Client: What surface does the binder cover on this target, a nuclear transport factor 2 family protein from Actinomycetota?

Consultant: A mostly helical patch with adjoining loops, mixing hydrophobic and polar side chains. Every structure and binding effect here is computed rather than measured.

Client: The target sequence is: MAHPNEEVARSATEALSKGDMEGFLSHHTEDTVVHFPGRGPLAGDYKGRDGVAQMFQKQMTMLDAPPRIETHDILANDDHAVVLNNVSASRKGKTLDQQQVVVLHIKGGKIAEVWLQFSDQQAMDEMASS

The starting binder, a 79-residue minibinder, is: SELDALRALFDEMAEAAQNGKSADDLKAIADRYGFEGNPRLAFLIQINIARLALKGPDLTDETADSLREEFMESVRLIQ

Consultant: Binder helix 3 lies across target M21, F56, Q57 and M60, with helix 4 alongside, near target T61. Each round is compared with the reference, the best design so far.

Client: Do R40->F and Q46->Y render the binder less effective at binding?

Consultant: Yes, far less effective, by prediction. Both sit in helix 3. Phenylalanine lies along target M60 and L63 through P66 but cannot make arginine's hydrogen bond to the L63 backbone. Tyrosine only grazes target G19, where glutamine packed. Either mutation could be responsible.

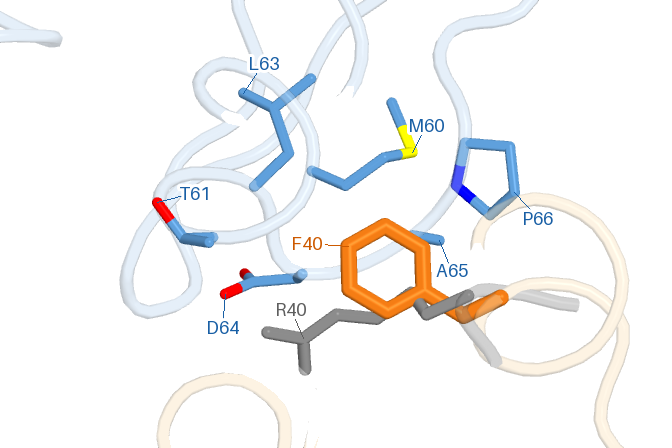
R40->F beside target M60 and L63 through P66, with the old side chain gray, the new one orange and target residues blue. Each close-up shows one of several predicted models, with close polar atoms joined by dashes; the text goes by what most predictions agree on, which may be fewer bonds.

Client: Are E70->K and L77->F predicted to strengthen or weaken binding?

Consultant: To weaken it. These helix 4 positions keep their contacts, a backbone hydrogen bond to target Q57 and packing on target T61. Elsewhere some contacts form and others vanish, including binder K27's salt bridge to target D20, leaving no clear cause.

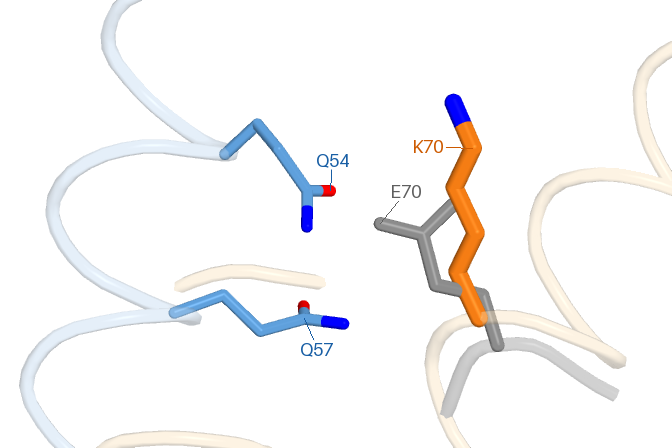
E70->K with target Q54 and Q57.

Client: Does A50->M reduce the binder's affinity?

Consultant: No, predicted affinity increases. In helix 3, alanine touches target M21 and E22; the longer, flexible methionine also reaches L25, and that hydrophobic contact may explain the gain. Binder K27 switches its salt bridge from target D20 to E22. This becomes the reference.

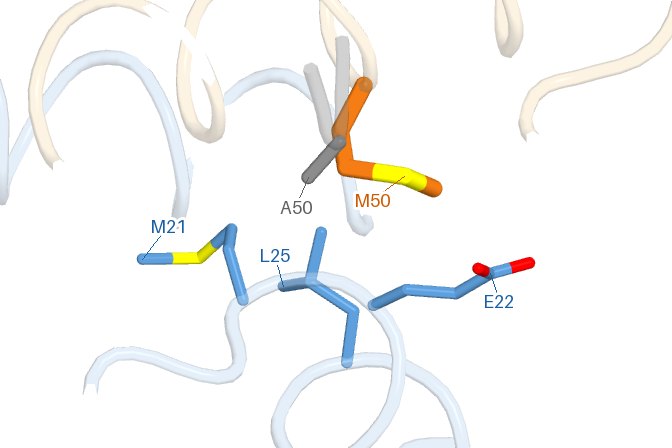
A50->M with target M21, E22 and L25.

Client: Does the variant with N48->Y and L54->E bind more tightly or more loosely than the reference?

Consultant: More loosely, in the model. Tyrosine replaces a hydrogen bond to target Q57 with packing, and binder R51 loses its own bond to Q57. Further along helix 3, glutamate keeps leucine's contact with target R49 but loses D50, whose like charge may repel it. Neither mutation is kept.

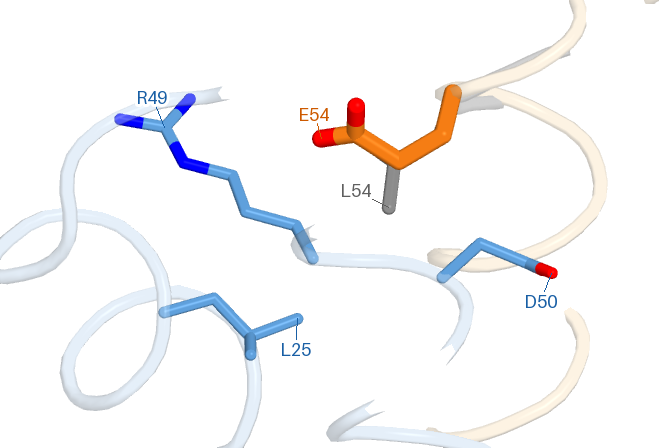
L54->E with target L25, R49 and D50.

Client: Evaluate the effect of L3->E and M50->G on affinity.

Consultant: Computed affinity increases. Position 3, in helix 1, has no lasting target contact either way. Glycine gives up most of methionine's packing, while binder F43 gains target F56 and P66, and binder D24 no longer sits near the like-charged target E22. The binder may settle differently, though neither mutation can be credited alone. Both enter the reference.

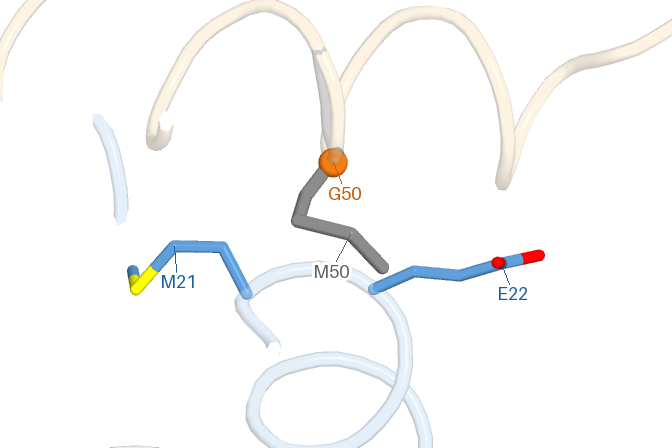
M50->G with target M21 and E22, the old binder laid onto the new pose.

Client: Do L44->W and F71->Y make the binder less effective?

Consultant: Yes, predicted binding is much weaker. Tryptophan in helix 3 adds target M60 to leucine's contact with Q57, while position 71 in helix 4 loses its faint touch on Q57. The contacts don't explain so large a drop, though the bigger side chains may crowd the two helices.

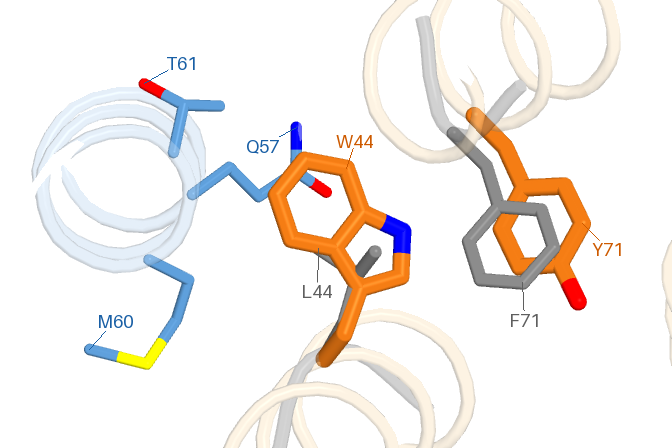
L44->W and F71->Y with target Q57, M60 and T61.

Client: Would G50->L with R51->K strengthen or weaken binding?

Consultant: It is predicted to weaken it greatly, and no reliable bound arrangement emerges. In the reference, R51 packs against target D50 and A53 and forms a salt bridge with D50. Lysine keeps the charge but lacks arginine's broad hydrogen-bonding head, and leucine adds branched bulk near target M21. Either could matter.

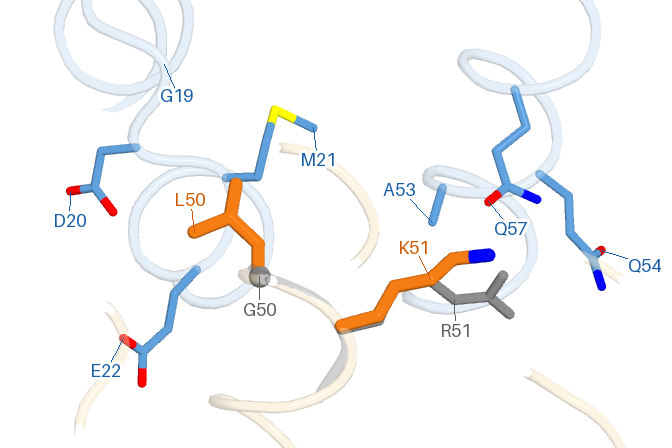
G50->L and R51->K laid onto the earlier design's pose, near target M21, E22, A53 and Q57.

Client: Does L9->M reduce affinity?

Consultant: No, predicted affinity seems steady. This swaps one hydrophobic side chain for another in helix 1, and neither holds a contact with the target. The reference keeps leucine.

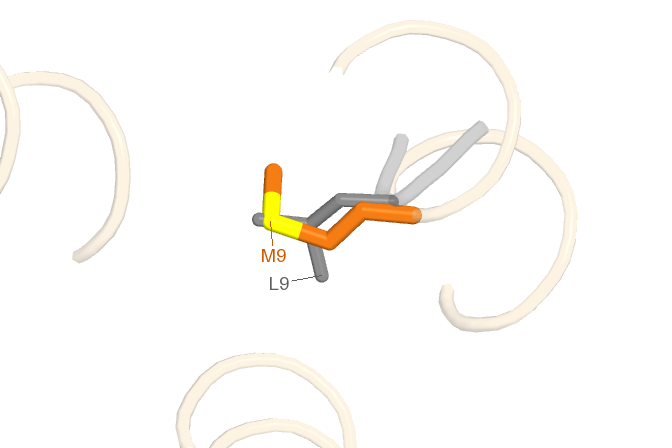
L9->M, with no target residue close enough to draw.

Client: Does the I47->K variant bind more tightly or more loosely?

Consultant: Far more loosely, by prediction, and the model cannot place it with confidence. Isoleucine sits midway along helix 3, against target M21, A53, F56 and Q57. Lysine would probably bury a charge in that largely hydrophobic spot with no partner to offset it.

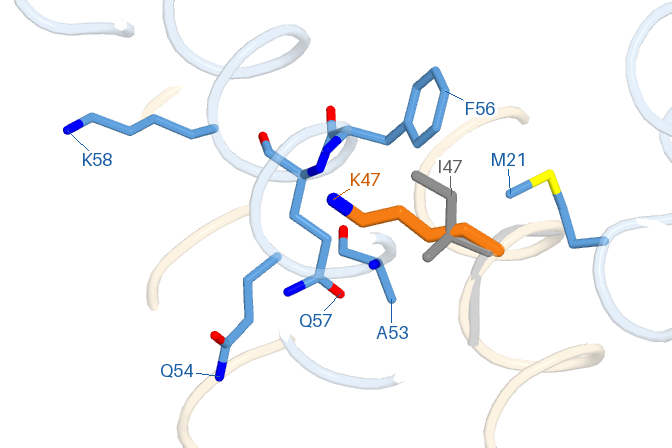
I47->K laid onto the earlier design's pose, near target M21, A53, F56 and Q57.

Client: Evaluate D25->E together with E69->D.

Consultant: There is no discernible effect on predicted affinity. Both preserve negative charge, in helices 2 and 4 respectively, and neither position engages the target before or after. The reference stands.

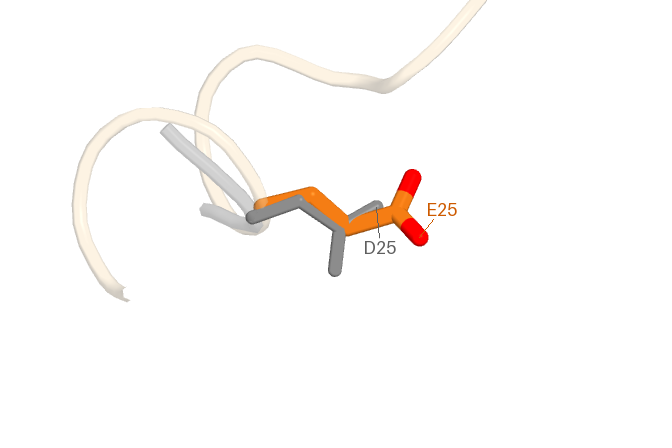
D25->E, with no target residue near enough to show.

Client: Do R40->I and E70->Q leave the binder less effective?

Consultant: Yes, much less, as modelled. Isoleucine packs on target M60 and D64 through P66, forfeiting arginine's bonds to the M60 and L63 backbone. Glutamine loses the hydrogen bond that E70 makes to target Q54 in the reference. Binder F43 also leaves target F56 and P66, suggesting a shifted fit that either mutation might cause.

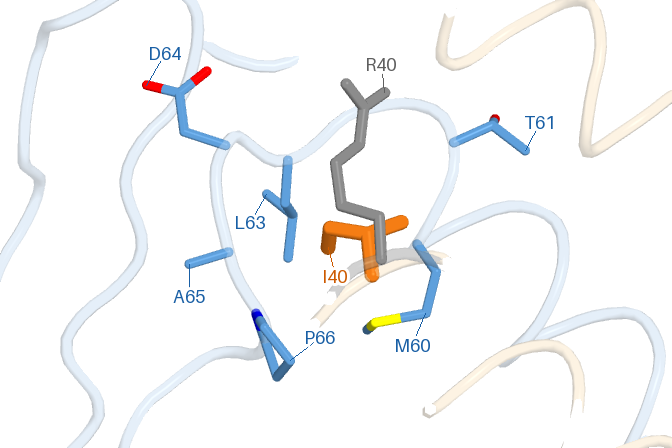
R40->I with target M60 and L63 through P66.

Client: Is G50->Y predicted to strengthen or weaken binding?

Consultant: To weaken it sharply. Tyrosine packs on target E22, L25 and R49, where glycine makes little contact, but binder F43 loses target F56 and P66. Methionine's earlier gain argues against size alone; the rigid ring may lever helix 3 out of place.

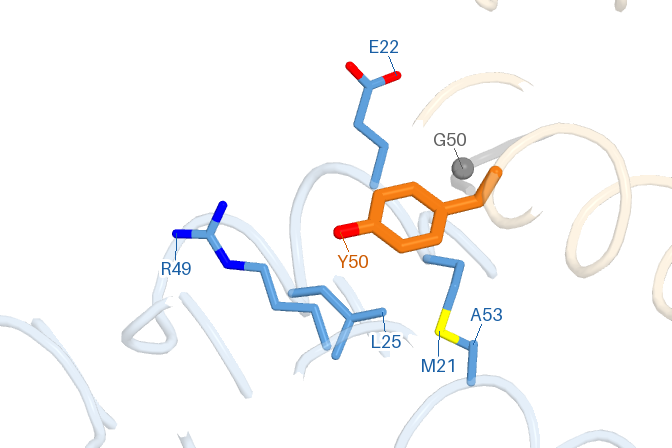
G50->Y with target M21, E22, L25 and R49.

Client: Do L54->I and Q79->L reduce affinity?

Consultant: No, affinity is predicted to rise. Leucine 54 touches target E22 and L25; isoleucine, still hydrophobic but differently branched, meets L25, S26 and R49. Binder F43 gains target M21, and binder R40 adds a bond to the target T61 backbone. Terminal position 79 stays clear of the target, so position 54 is the likelier cause, though that is unproven. Both carry forward.

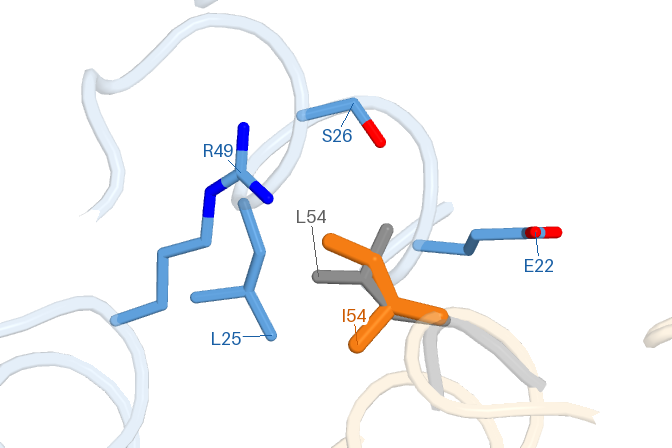
L54->I with target E22, L25, S26 and R49.

Client: Does the R40->L variant bind more tightly or more loosely than that reference?

Consultant: Neither; it is predicted to bind about as well. Arginine's hydrogen bonds to the target backbone at M60, T61 and L63 give way to packing on M60, L63, D64 and A65. Packing apparently compensates, so lost bonds alone may not explain the earlier paired mutations here. Arginine stays.

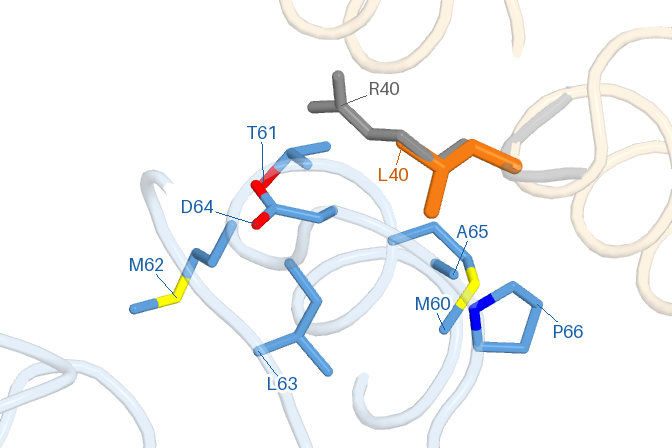
R40->L with target M60 through P66.

Client: Evaluate the effect of L44->F and L77->Y.

Consultant: Predicted affinity decreases. Phenylalanine adds target M60 to the contact with Q57, tyrosine packs on target T61 as leucine does, and binder R51 loses its bond to Q57. Both positions have now fared poorly twice with aromatic rings, hinting at limited room, but always alongside another mutation. Both leucines stay.

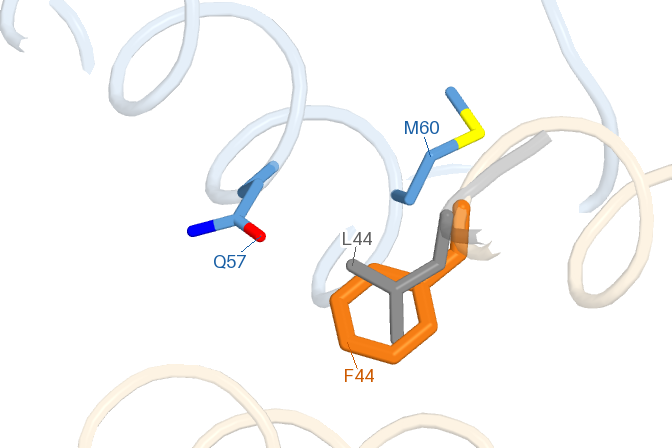
L44->F with target Q57 and M60.

Client: Does F43->M render the binder less effective?

Consultant: No, it is about equally effective in the model. Phenylalanine in helix 3 covers target M21, F56, M60 and P66; methionine retains only M60 and P66. A flexible hydrophobic chain seems sufficient despite the reduced coverage. The reference keeps phenylalanine.

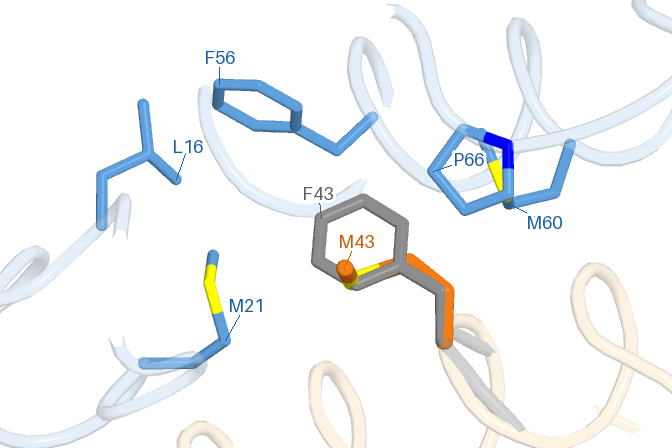
F43->M with target M21, F56, M60 and P66.

Client: Which design is best overall?

Consultant: The one carrying L3->E, A50->G (by way of methionine), L54->I and Q79->L. Its modelled interface is confident, and it is predicted to bind far better than the starting design.

Its sequence is: SEEDALRALFDEMAEAAQNGKSADDLKAIADRYGFEGNPRLAFLIQINIGRLAIKGPDLTDETADSLREEFMESVRLIL

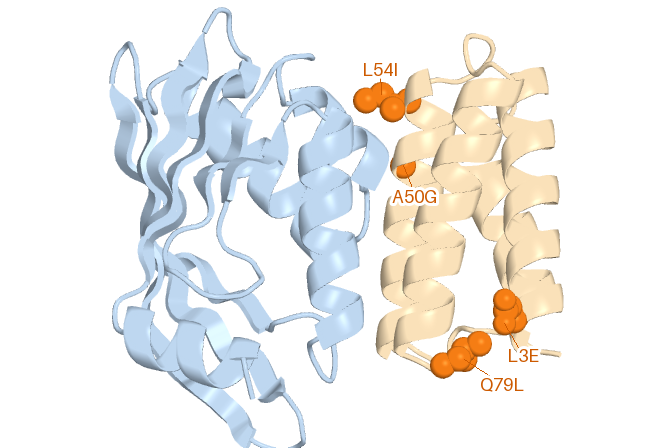
The final complex, with the target pale blue, the binder pale orange and side chains that differ from the start as orange spheres.

Client: What does this target want from a binder?

Consultant: The predictions favor a hydrophobic center on helix 3: isoleucine at 47 and phenylalanine or methionine at 43, facing the target's M21, F56 and M60 patch. Binder position 40 accepts arginine or leucine against the target loop. Glycine at 50 and isoleucine at 54 suit the area around target L25, though each arrives with a second mutation; methionine at 50 also beats alanine.

Around that center, the favored design keeps polar partners: binder N48 and R51 for target Q57, binder R51 and K55 for target D50, and binder E70 for target Q54. Its leucines at 44 and 77 rest on target Q57 and T61.

The predictions argue most clearly against lysine at 47 and tyrosine at 50. Paired mutations also suggest avoiding aromatic rings at 44 and 77, glutamate at 54, and leucine at 50 combined with lysine at 51. Touching more target residues helps little if the central fit suffers.